A design review of a minibinder against dUTP diphosphatase

The starting design is a 76-residue minibinder that rests two helices against dUTP diphosphatase from Eubacteriales. All structures and binding effects here are computational predictions, not experimental measurements.

Target sequence: MSESFLKFAKVRPSATIPTKEKFNAGFDIYADFEKDYMAIKPNETTLVPTGIASALSSDLYLQVHERGSTGSIGMKYSAGVIDSSYRGEIFIAITNCSDKDILISKLPEDETLTKYKVSMGYGKEMDEYIKVYPYTKGIAQLIIHRVHNEVPVEEVPYDELKTIPSDRGDGKLGSSGK

Starting design: GEREERMKELDKQILEKMHKLHKQLKKAKKSGDTAKSADKESKIAKLSALRGRINQYKKTLSIEDLKEIEKQLNAI

Predicted complex (target, then binder):
Amino acid sequence: MSESFLKFAKVRPSATIPTKEKFNAGFDIYADFEKDYMAIKPNETTLVPTGIASALSSDLYLQVHERGSTGSIGMKYSAGVIDSSYRGEIFIAITNCSDKDILISKLPEDETLTKYKVSMGYGKEMDEYIKVYPYTKGIAQLIIHRVHNEVPVEEVPYDELKTIPSDRGDGKLGSSGK
Amino acid sequence: GEREERMKELDKQILEKMHKLHKQLKKAKKSGDTAKSADKESKIAKLSALRGRINQYKKTLSIEDLKEIEKQLNAI
């Protein structure tokens, strides 16, 4: 069997190659955009560019996971599977599930707040409705998972499926099971 | 265009109203007025929901949808 591998490449020179500590589950992946900041408003879903592409051996895939620092402020992640054959730029699909504007920013917090409020026409008191997240922190992590290509898959009629032994059947645990 | 300007103006108006209500809520809580507190919390939740709706559907909301949202905003 050929050995498993994971390779990262920058699609732009500005990208940061994902890294992980030896015993951590995930590789930190970072945003890569030109603007001073990227805003994600409440209930908005935004594709955050990373400037990173990957290649994996066919026995592996990458799963996108939140980090504690992103999940705790209400960033929710979708479309979290990166197949071994995908060669395009990785985008992190983030939905803001909080009631605050989340800004991924290259600027210090105070400067970000000032610039954003001017751009939006917000008054000075709107700080409590804005959360600034540093551009230099990972916006997600990538976890290596194994693809189980050896499992045969077939369709069977449901009446046949129900005959396969199970301690749960088609009901609650602890049902009579008869 | 007109759609984007309306959305930006609605967003600003919602936040200004929420801010005023949050100030009123802090005052009501300090004074122990639970009826006022509940009223302000309810209005803030409605405003937050309107804001979320605008952001969630910003690419698909029509001018007519935005006029209806403005109507709902003014009723809060």
């Amino acid at each position: 069997m050929s050995e498993s591998f994971l390779k990262f490449a920058k699609v732009r020179p500005s990208a940061t190659i994902p890294t992980k500590e030896k015993f951590n589950a995930g590789f930190d992946i970072y945003a890569d955009f030109e603007k001073d900041y990227m805003a994600i408003k409440p209930n908005e879903t935004t594709l955050v560019p990373t400037g990173i592409a990957s290649a994996l051996s066919s026995d592996l895939y990458l799963q996108v996971h939140e980090r504690g620092s992103t999940g705790s402020i209400g960033m929710k992640y979708s479309a979290g599977v990166i197949d071994s054959s995908y060669r395009g730029e990785i985008f992190i699909a983030i939905t803001n599930c909080s009631d605050k504007d989340i800004l991924i920013s290259k600027l210090p917090e105070d400067e970000t707040l000032t610039k954003y409020k001017v751009s939006m026409g917000y008054g000075k008191e709107m700080d409590e409705y804005i959360k600034v997240y540093p551009y230099t922190k990972g916006i997600a992590q990538l976890i290596i998972h194994r693809v189980h290509n050896e499992v045969p898959v077939e369709e069977v009629p449901y009446d046949e499926l129900k005959t396969i032994p199970s301690d749960r059947g088609d009901g609650k645990l602890g049902s009579s099971g008869k | 265009g007109e759609r984007e300007e309306r959305m930006k103006e609605l967003d600003k108006q919602i936040l200004e109203k929420m801010h005023k209500l949050h100030k009123q809520l802090k005052k009501a809580k300090k004074s122990g007025d639970t009826a006022k507190s509940a009223d302000k919390e309810s209005k803030i939740a409605k405003l937050s929901a309107l804001r979320g709706r605008i952001n969630q559907y910003k690419k698909t909301l029509s001018i007519e949808d935005l006029k209806e949202i403005e109507k709902q905003l003014n009723a809060i």

The binder's first helix lies along the target from Ser119 to Tyr129, presenting Lys8, Asp11, Leu15, His19 and His22. Its second helix and the following loop bring Arg51, Asn55 and Lys58 to the target's Lys41 to Glu44 segment and Asp101. Each design is made from, and compared with, the best so far, called the baseline. Substitutions always refer to the binder.

The first design is Lys8Trp. Lys8, on the first helix, hydrogen bonds to the backbone of the target's Ser119 and rests against Met120. In the model, Lys8Trp renders the binder far less sticky toward the target. No reliable binding arrangement emerges. A rigid indole probably cannot reproduce the reach of lysine's slender chain and terminal amine.

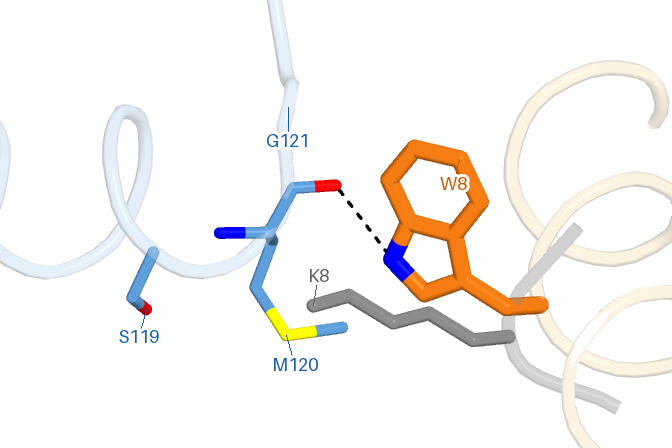
Lys8Trp near target Ser119, Met120 and Gly121, with the old side chain in gray, the new one in orange and target residues in blue. Only one of the repeated predictions is pictured each time, with dashes for its possible hydrogen bonds; only those that persist from model to model count as bonds in the text.

His19Arg/Asn55Gln alters both helices. His19 lies against the target's Glu125, Met126 and Tyr129, with a backbone hydrogen bond to that tyrosine, while Asn55 touches target Lys41 and bonds to the backbone of Pro42. The predicted result for binding is a large loss relative to the baseline. The binder's position becomes uncertain. Both replacements are longer, and either could upset a close fit.

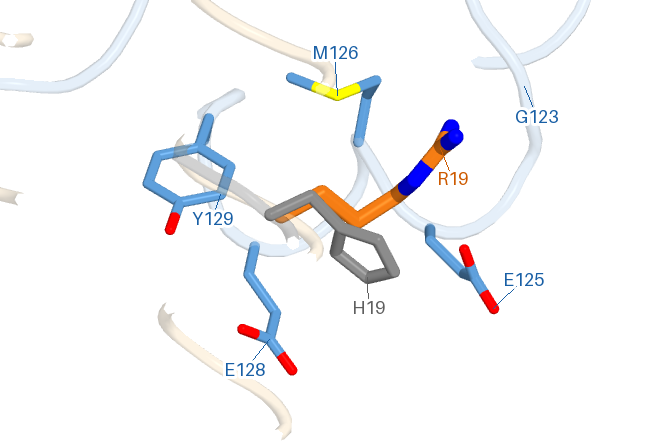
His19Arg beside target residues including Glu125, Met126 and Tyr129.

Leu15Met changes a first-helix residue nestled among the target's Tyr122, Met126 and Tyr129. There is reason to expect that it makes binding stronger. Methionine keeps the same partners, although binder His19 loses touch with Tyr129 and binder Arg51 no longer leans on Pro42. A flexible, unbranched chain may settle better among the target's rings and methionine. Met15 joins the baseline.

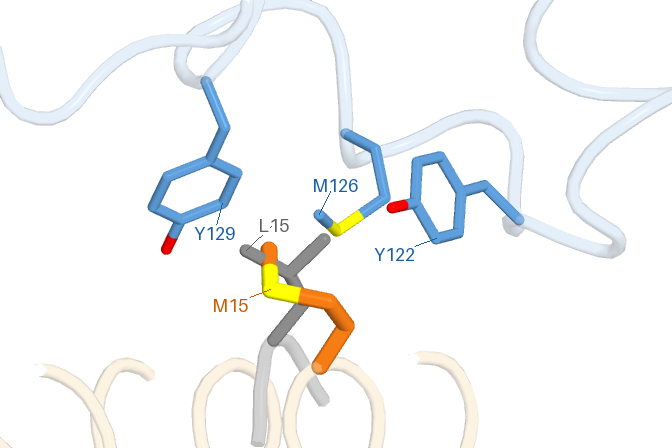
Leu15Met with target Tyr122, Met126 and Tyr129.

In His22Lys/Lys58Arg, the first-helix histidine being replaced touches target Tyr129, and the loop lysine forms a salt bridge with target Glu44. This variant shows improved binding in the prediction. Lys22 stays against Tyr129, and binder His19 regains contact and a hydrogen bond with that ring. Arg58 gives up the salt bridge and sits near the target's positively charged Lys41. Better engagement of Tyr129 may outweigh that cost, but neither substitution is tested alone. Both are carried forward.

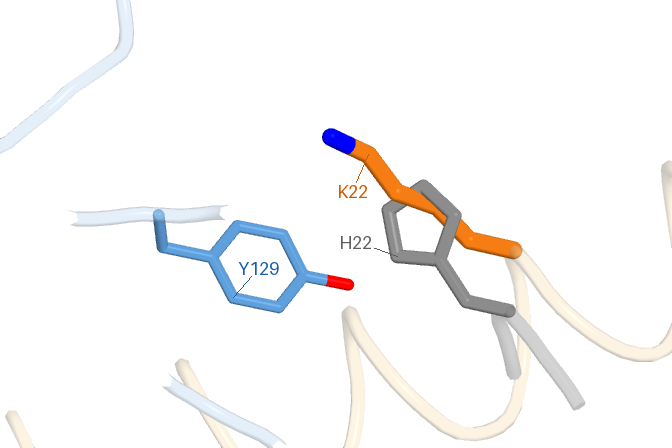
His22Lys beside target Tyr129.

Met15Val/Gly52Gln replaces the methionine among the target's tyrosines and a second-helix glycine that only grazes target Pro42 and Asn43. Put simply, the pair is predicted to make this binder stick much less tightly. The model finds no dependable placement. Valine is short and a poor helix former, while glutamine adds bulk where there may be little room; either could be responsible.

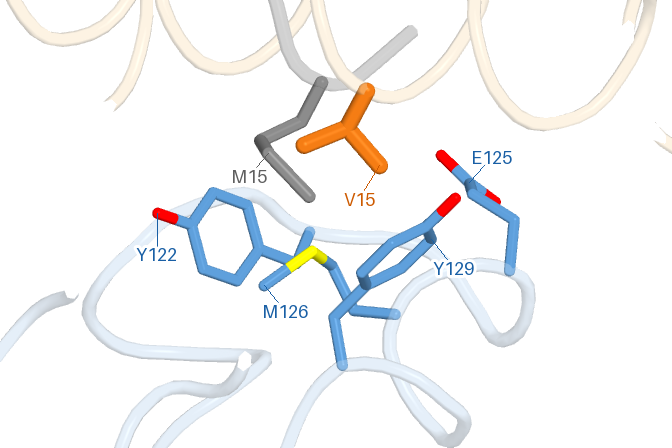
Met15Val with target Tyr122, Glu125, Met126 and Tyr129.

Lys8Leu/Arg51Phe replaces the lysine bonded to target Ser119 and a second-helix arginine that forms a salt bridge with target Asp101 and a hydrogen bond with Tyr122. These substitutions render the modelled binder far less sticky. It has no convincing docked position. Neither new side chain can hydrogen bond, and the earlier tryptophan result suggests that losing Lys8 could be enough.

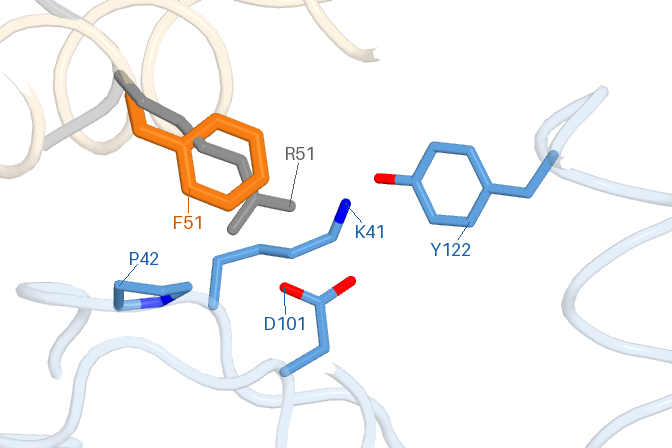
Arg51Phe near target Lys41, Pro42, Asp101 and Tyr122.

Gly52Ser/Asn55Ser changes the glycine skimming target Pro42 and Asn43 and the asparagine bonded to the Pro42 backbone. Computed binding comes out as a loss relative to the baseline. Ser52 touches and hydrogen bonds to target Asn43, and binder Arg58 turns from Lys41 to pair with Glu44, but Ser55 hardly reaches the target. The new interactions apparently do not repay what the asparagine provided, although the two substitutions cannot be separated.

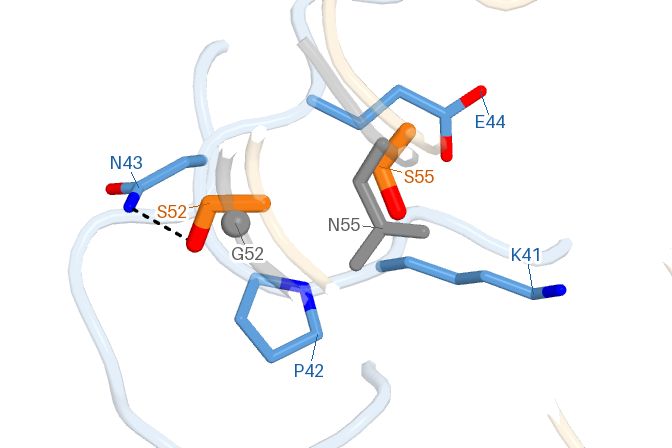
Gly52Ser/Asn55Ser along target Lys41, Pro42, Asn43 and Glu44.

Lys8Tyr/Gln56Arg exchanges the lysine at target Ser119 and Met120, along with a second-helix glutamine that just brushes target Asn43. The expectation is that binding becomes much weaker. No trustworthy complex is obtained. Tyrosine can donate a hydrogen bond but lacks lysine's charge and flexibility, which may matter here; the contribution of Arg56 is unresolved.

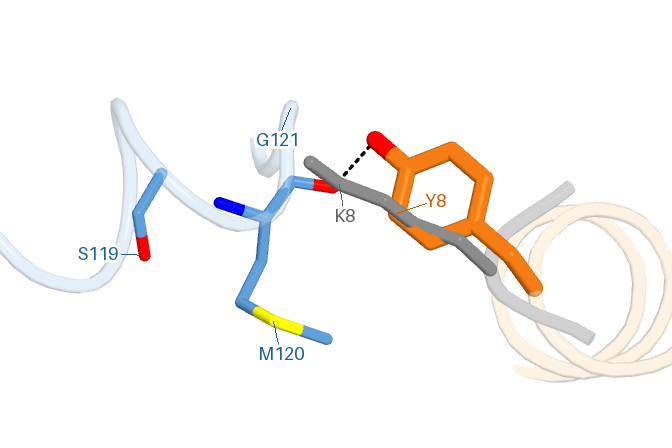
Lys8Tyr near target Ser119, Met120 and Gly121.

Asn55Arg/Gln56Ser changes neighbors on the second helix, one held against target Lys41 and Pro42, the other at the fringe of Asn43. The variant shows sharply reduced binding in the calculation. Its orientation on the target is undetermined. Arginine plausibly overshoots the short backbone bond and brings positive charge toward Lys41, though Ser56 may contribute.

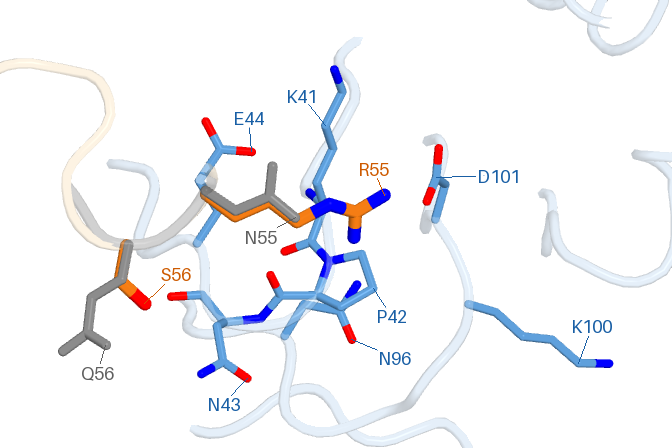
Asn55Arg/Gln56Ser overlaid on the earlier design's pose, near target residues including Lys41, Pro42, Asn43 and Glu44.

Ser48Lys/Arg51Tyr replaces a second-helix serine with no consistent target contact and the arginine bonded to target Asp101 and Tyr122. Put simply, the binder is predicted to stick more tightly. Lys48 reaches target Asp99 and forms a salt bridge, while Tyr51 trades the arginine's bonds for contact with Pro42. Binder Asp11 loses its hydrogen bond to Tyr122 but pairs with Lys41 and touches Met120, and binder Asn55 gains contact with Glu44. A fresh charge pair and a ring against proline are both plausible benefits, so the credit stays with the pair. Both enter the baseline.

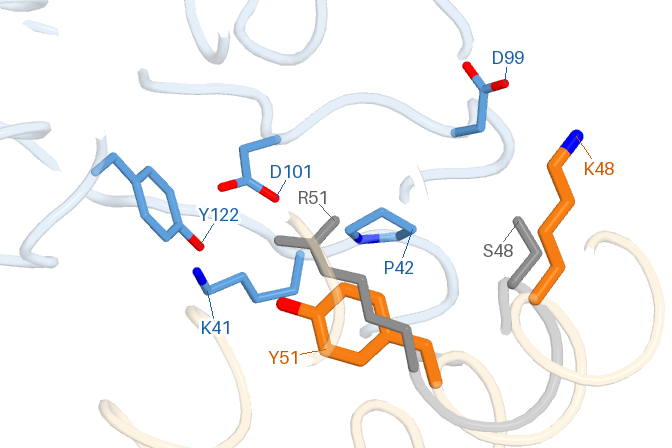
Ser48Lys/Arg51Tyr with target Lys41, Pro42, Asp99, Asp101 and Tyr122.

His19Glu/Tyr51Gln removes the histidine bonded to target Tyr129 and the tyrosine resting on target Pro42. According to the model, this renders the binder far less sticky. A well-defined complex no longer appears. Glutamate would put negative charge beside the target's Glu125, and glutamine offers no ring to the proline, so both are suspect.

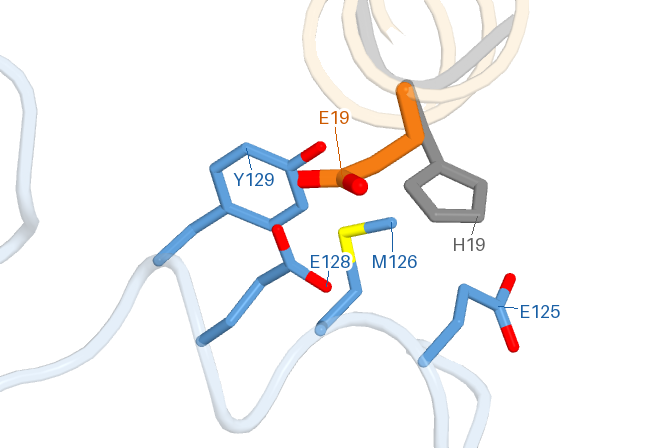
His19Glu overlaid on the earlier design's pose, with target Glu125, Met126, Glu128 and Tyr129.

Lys12Arg changes a first-helix residue that lies against target Gly121. The predicted result for binding is approximate parity with the baseline. Arginine keeps that contact and also touches Tyr122, with no evident benefit. The two long, positive side chains seem interchangeable here, and Lys12 stays.

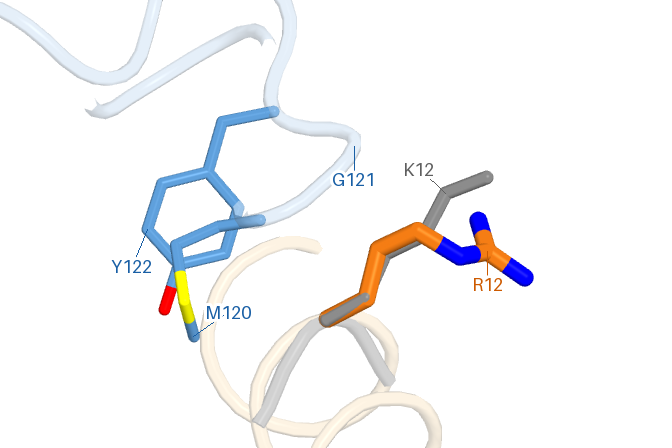
Lys12Arg near target Met120, Gly121 and Tyr122.

Asn55Tyr replaces the asparagine that now touches target Lys41 and Glu44 while bonding to the Pro42 backbone. There is reason to expect much weaker binding. The model cannot place the binder with any assurance. As a lone substitution, this points directly to position 55, where a large ring probably neither fits nor preserves the amide's hydrogen bond.

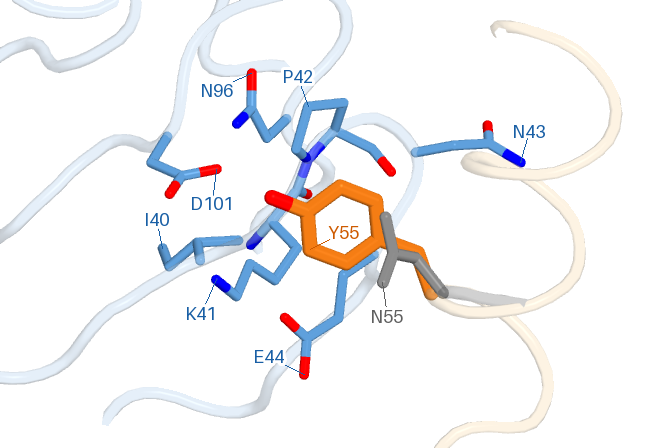
Asn55Tyr overlaid on the earlier design's pose, among target residues including Lys41, Pro42, Asn43 and Glu44.

Gln56Lys changes the glutamine at the edge of target Asn43. The variant shows reduced binding in the prediction. Lysine is equally peripheral, and binder Tyr51 even gains a hydrogen bond to target Asp101. The contacts do not explain the decline.

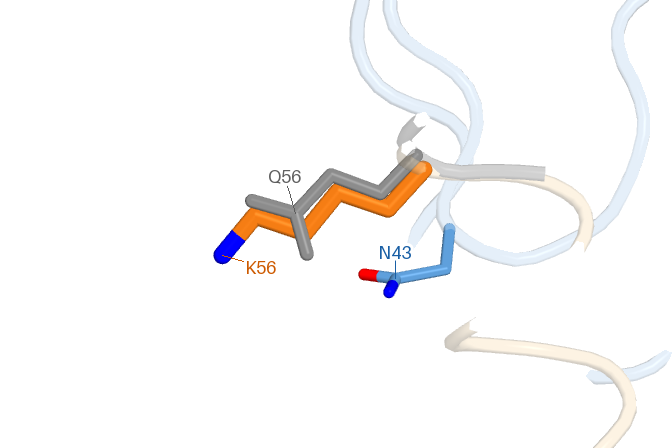
Gln56Lys beside target Asn43.

Lys8Met/Asn55Arg replaces the residues that hydrogen bond to the target backbone at Ser119 and Pro42. Put simply, the binder is expected to stick far less tightly. No credible binding mode remains. Methionine resembles lysine in shape but has no amine, and arginine is much longer than asparagine, so both backbone bonds may be lost.

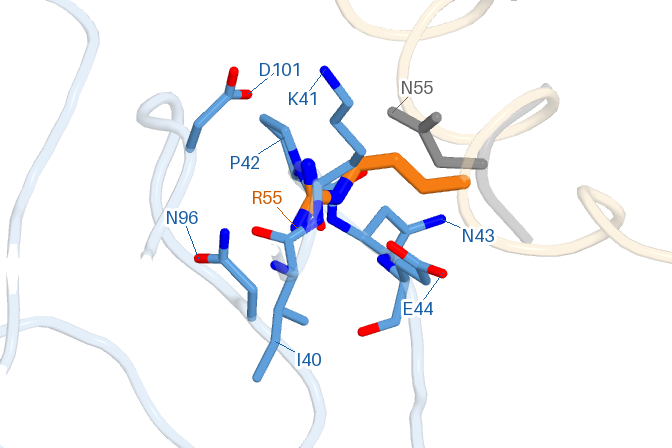
Asn55Arg overlaid on the earlier design's pose, among target residues including Lys41, Pro42, Asn43 and Glu44.

Asp11Glu/Lys12Tyr alters the first-helix aspartate that pairs with target Lys41 and touches Met120, and the lysine against target Gly121. The substitutions render the binder much less sticky in the model. Where it would sit is unclear. Glutamate keeps the charge but may misplace it, while tyrosine may crowd the target's loop.

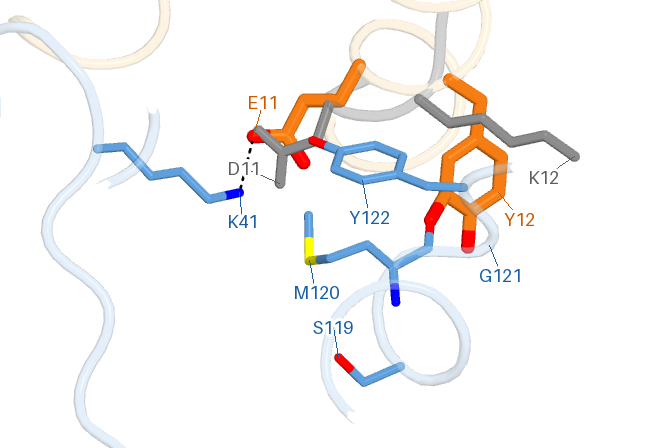
Asp11Glu/Lys12Tyr with target Lys41 and Ser119 through Tyr122.

Asp11His/Met15Ile changes that same aspartate and the methionine among target Tyr122, Met126 and Tyr129. The computed outcome for binding is a large loss against the baseline. The binder fails to settle into a reliable position. Histidine removes the negative partner for Lys41, and isoleucine, like valine, branches close to the backbone; either might be the cause.

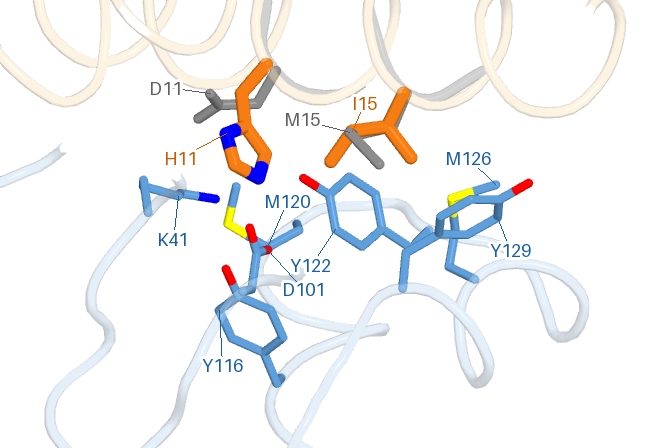
Asp11His/Met15Ile overlaid on the earlier design's pose, with target residues including Lys41, Met120, Tyr122, Met126 and Tyr129.

His19Met replaces the histidine that touches target Glu125 and Met126 and hydrogen bonds to Tyr129. There is reason to expect that it makes binding far weaker. Methionine lies against the same residues, but the hydrogen bond is gone. Filling the space seems insufficient without histidine's compact, polar ring.

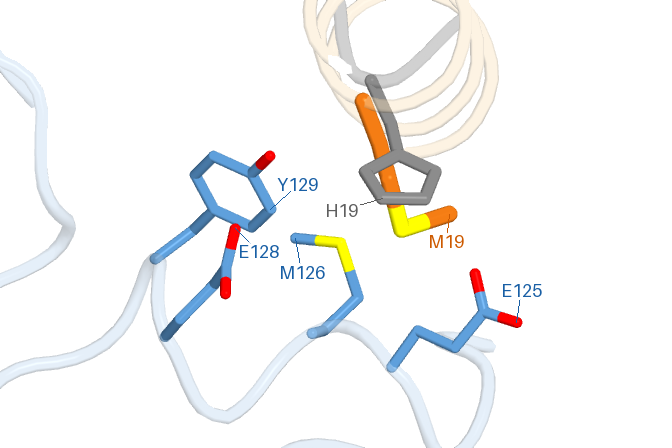
His19Met with target Glu125, Met126, Glu128 and Tyr129.

The best design overall is Leu15Met/His22Lys/Ser48Lys/Arg51Tyr/Lys58Arg. It is predicted to bind far better than the starting design, with a confidently modelled interface in which binder Lys22 also pairs with target Asp99 and the backbone of binder Gly52 bonds to target Asn43.

Final design: GEREERMKELDKQIMEKMHKLKKQLKKAKKSGDTAKSADKESKIAKLKALYGRINQYRKTLSIEDLKEIEKQLNAI

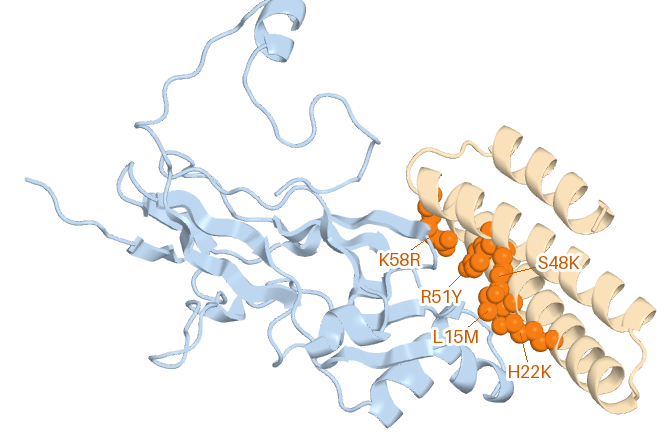
The final complex, with the target in pale blue, the binder in pale orange and side chains that differ from the start as orange spheres.

On the binder's first helix, the predictions favor Lys8 reaching the target's Ser119 backbone, a short acid at position 11 facing Lys41, flexible methionine at 15 among Tyr122, Met126 and Tyr129, and His19 bonded to Tyr129. Position 12 accepts lysine or arginine. On the second helix, they favor the small amide of Asn55 at the target's Pro42 backbone, with Gly52 and Gln56 left in place. Lysines at 22 and 48 near target Asp99, Tyr51 against Pro42 and Arg58 belong to the favored design, though each arrived as half of a pair.

The predictions most directly disfavor tryptophan at binder position 8, methionine at 19, tyrosine at 55 and lysine at 56. Every other replacement at 8, 11, 19 or 55, and valine or isoleucine at 15, also appears in a design with weaker predicted binding, but always alongside another substitution. Overall, the modelled target favors well-placed hydrogen bonds around a snug hydrophobic patch, and an extra contact is no guarantee of a gain.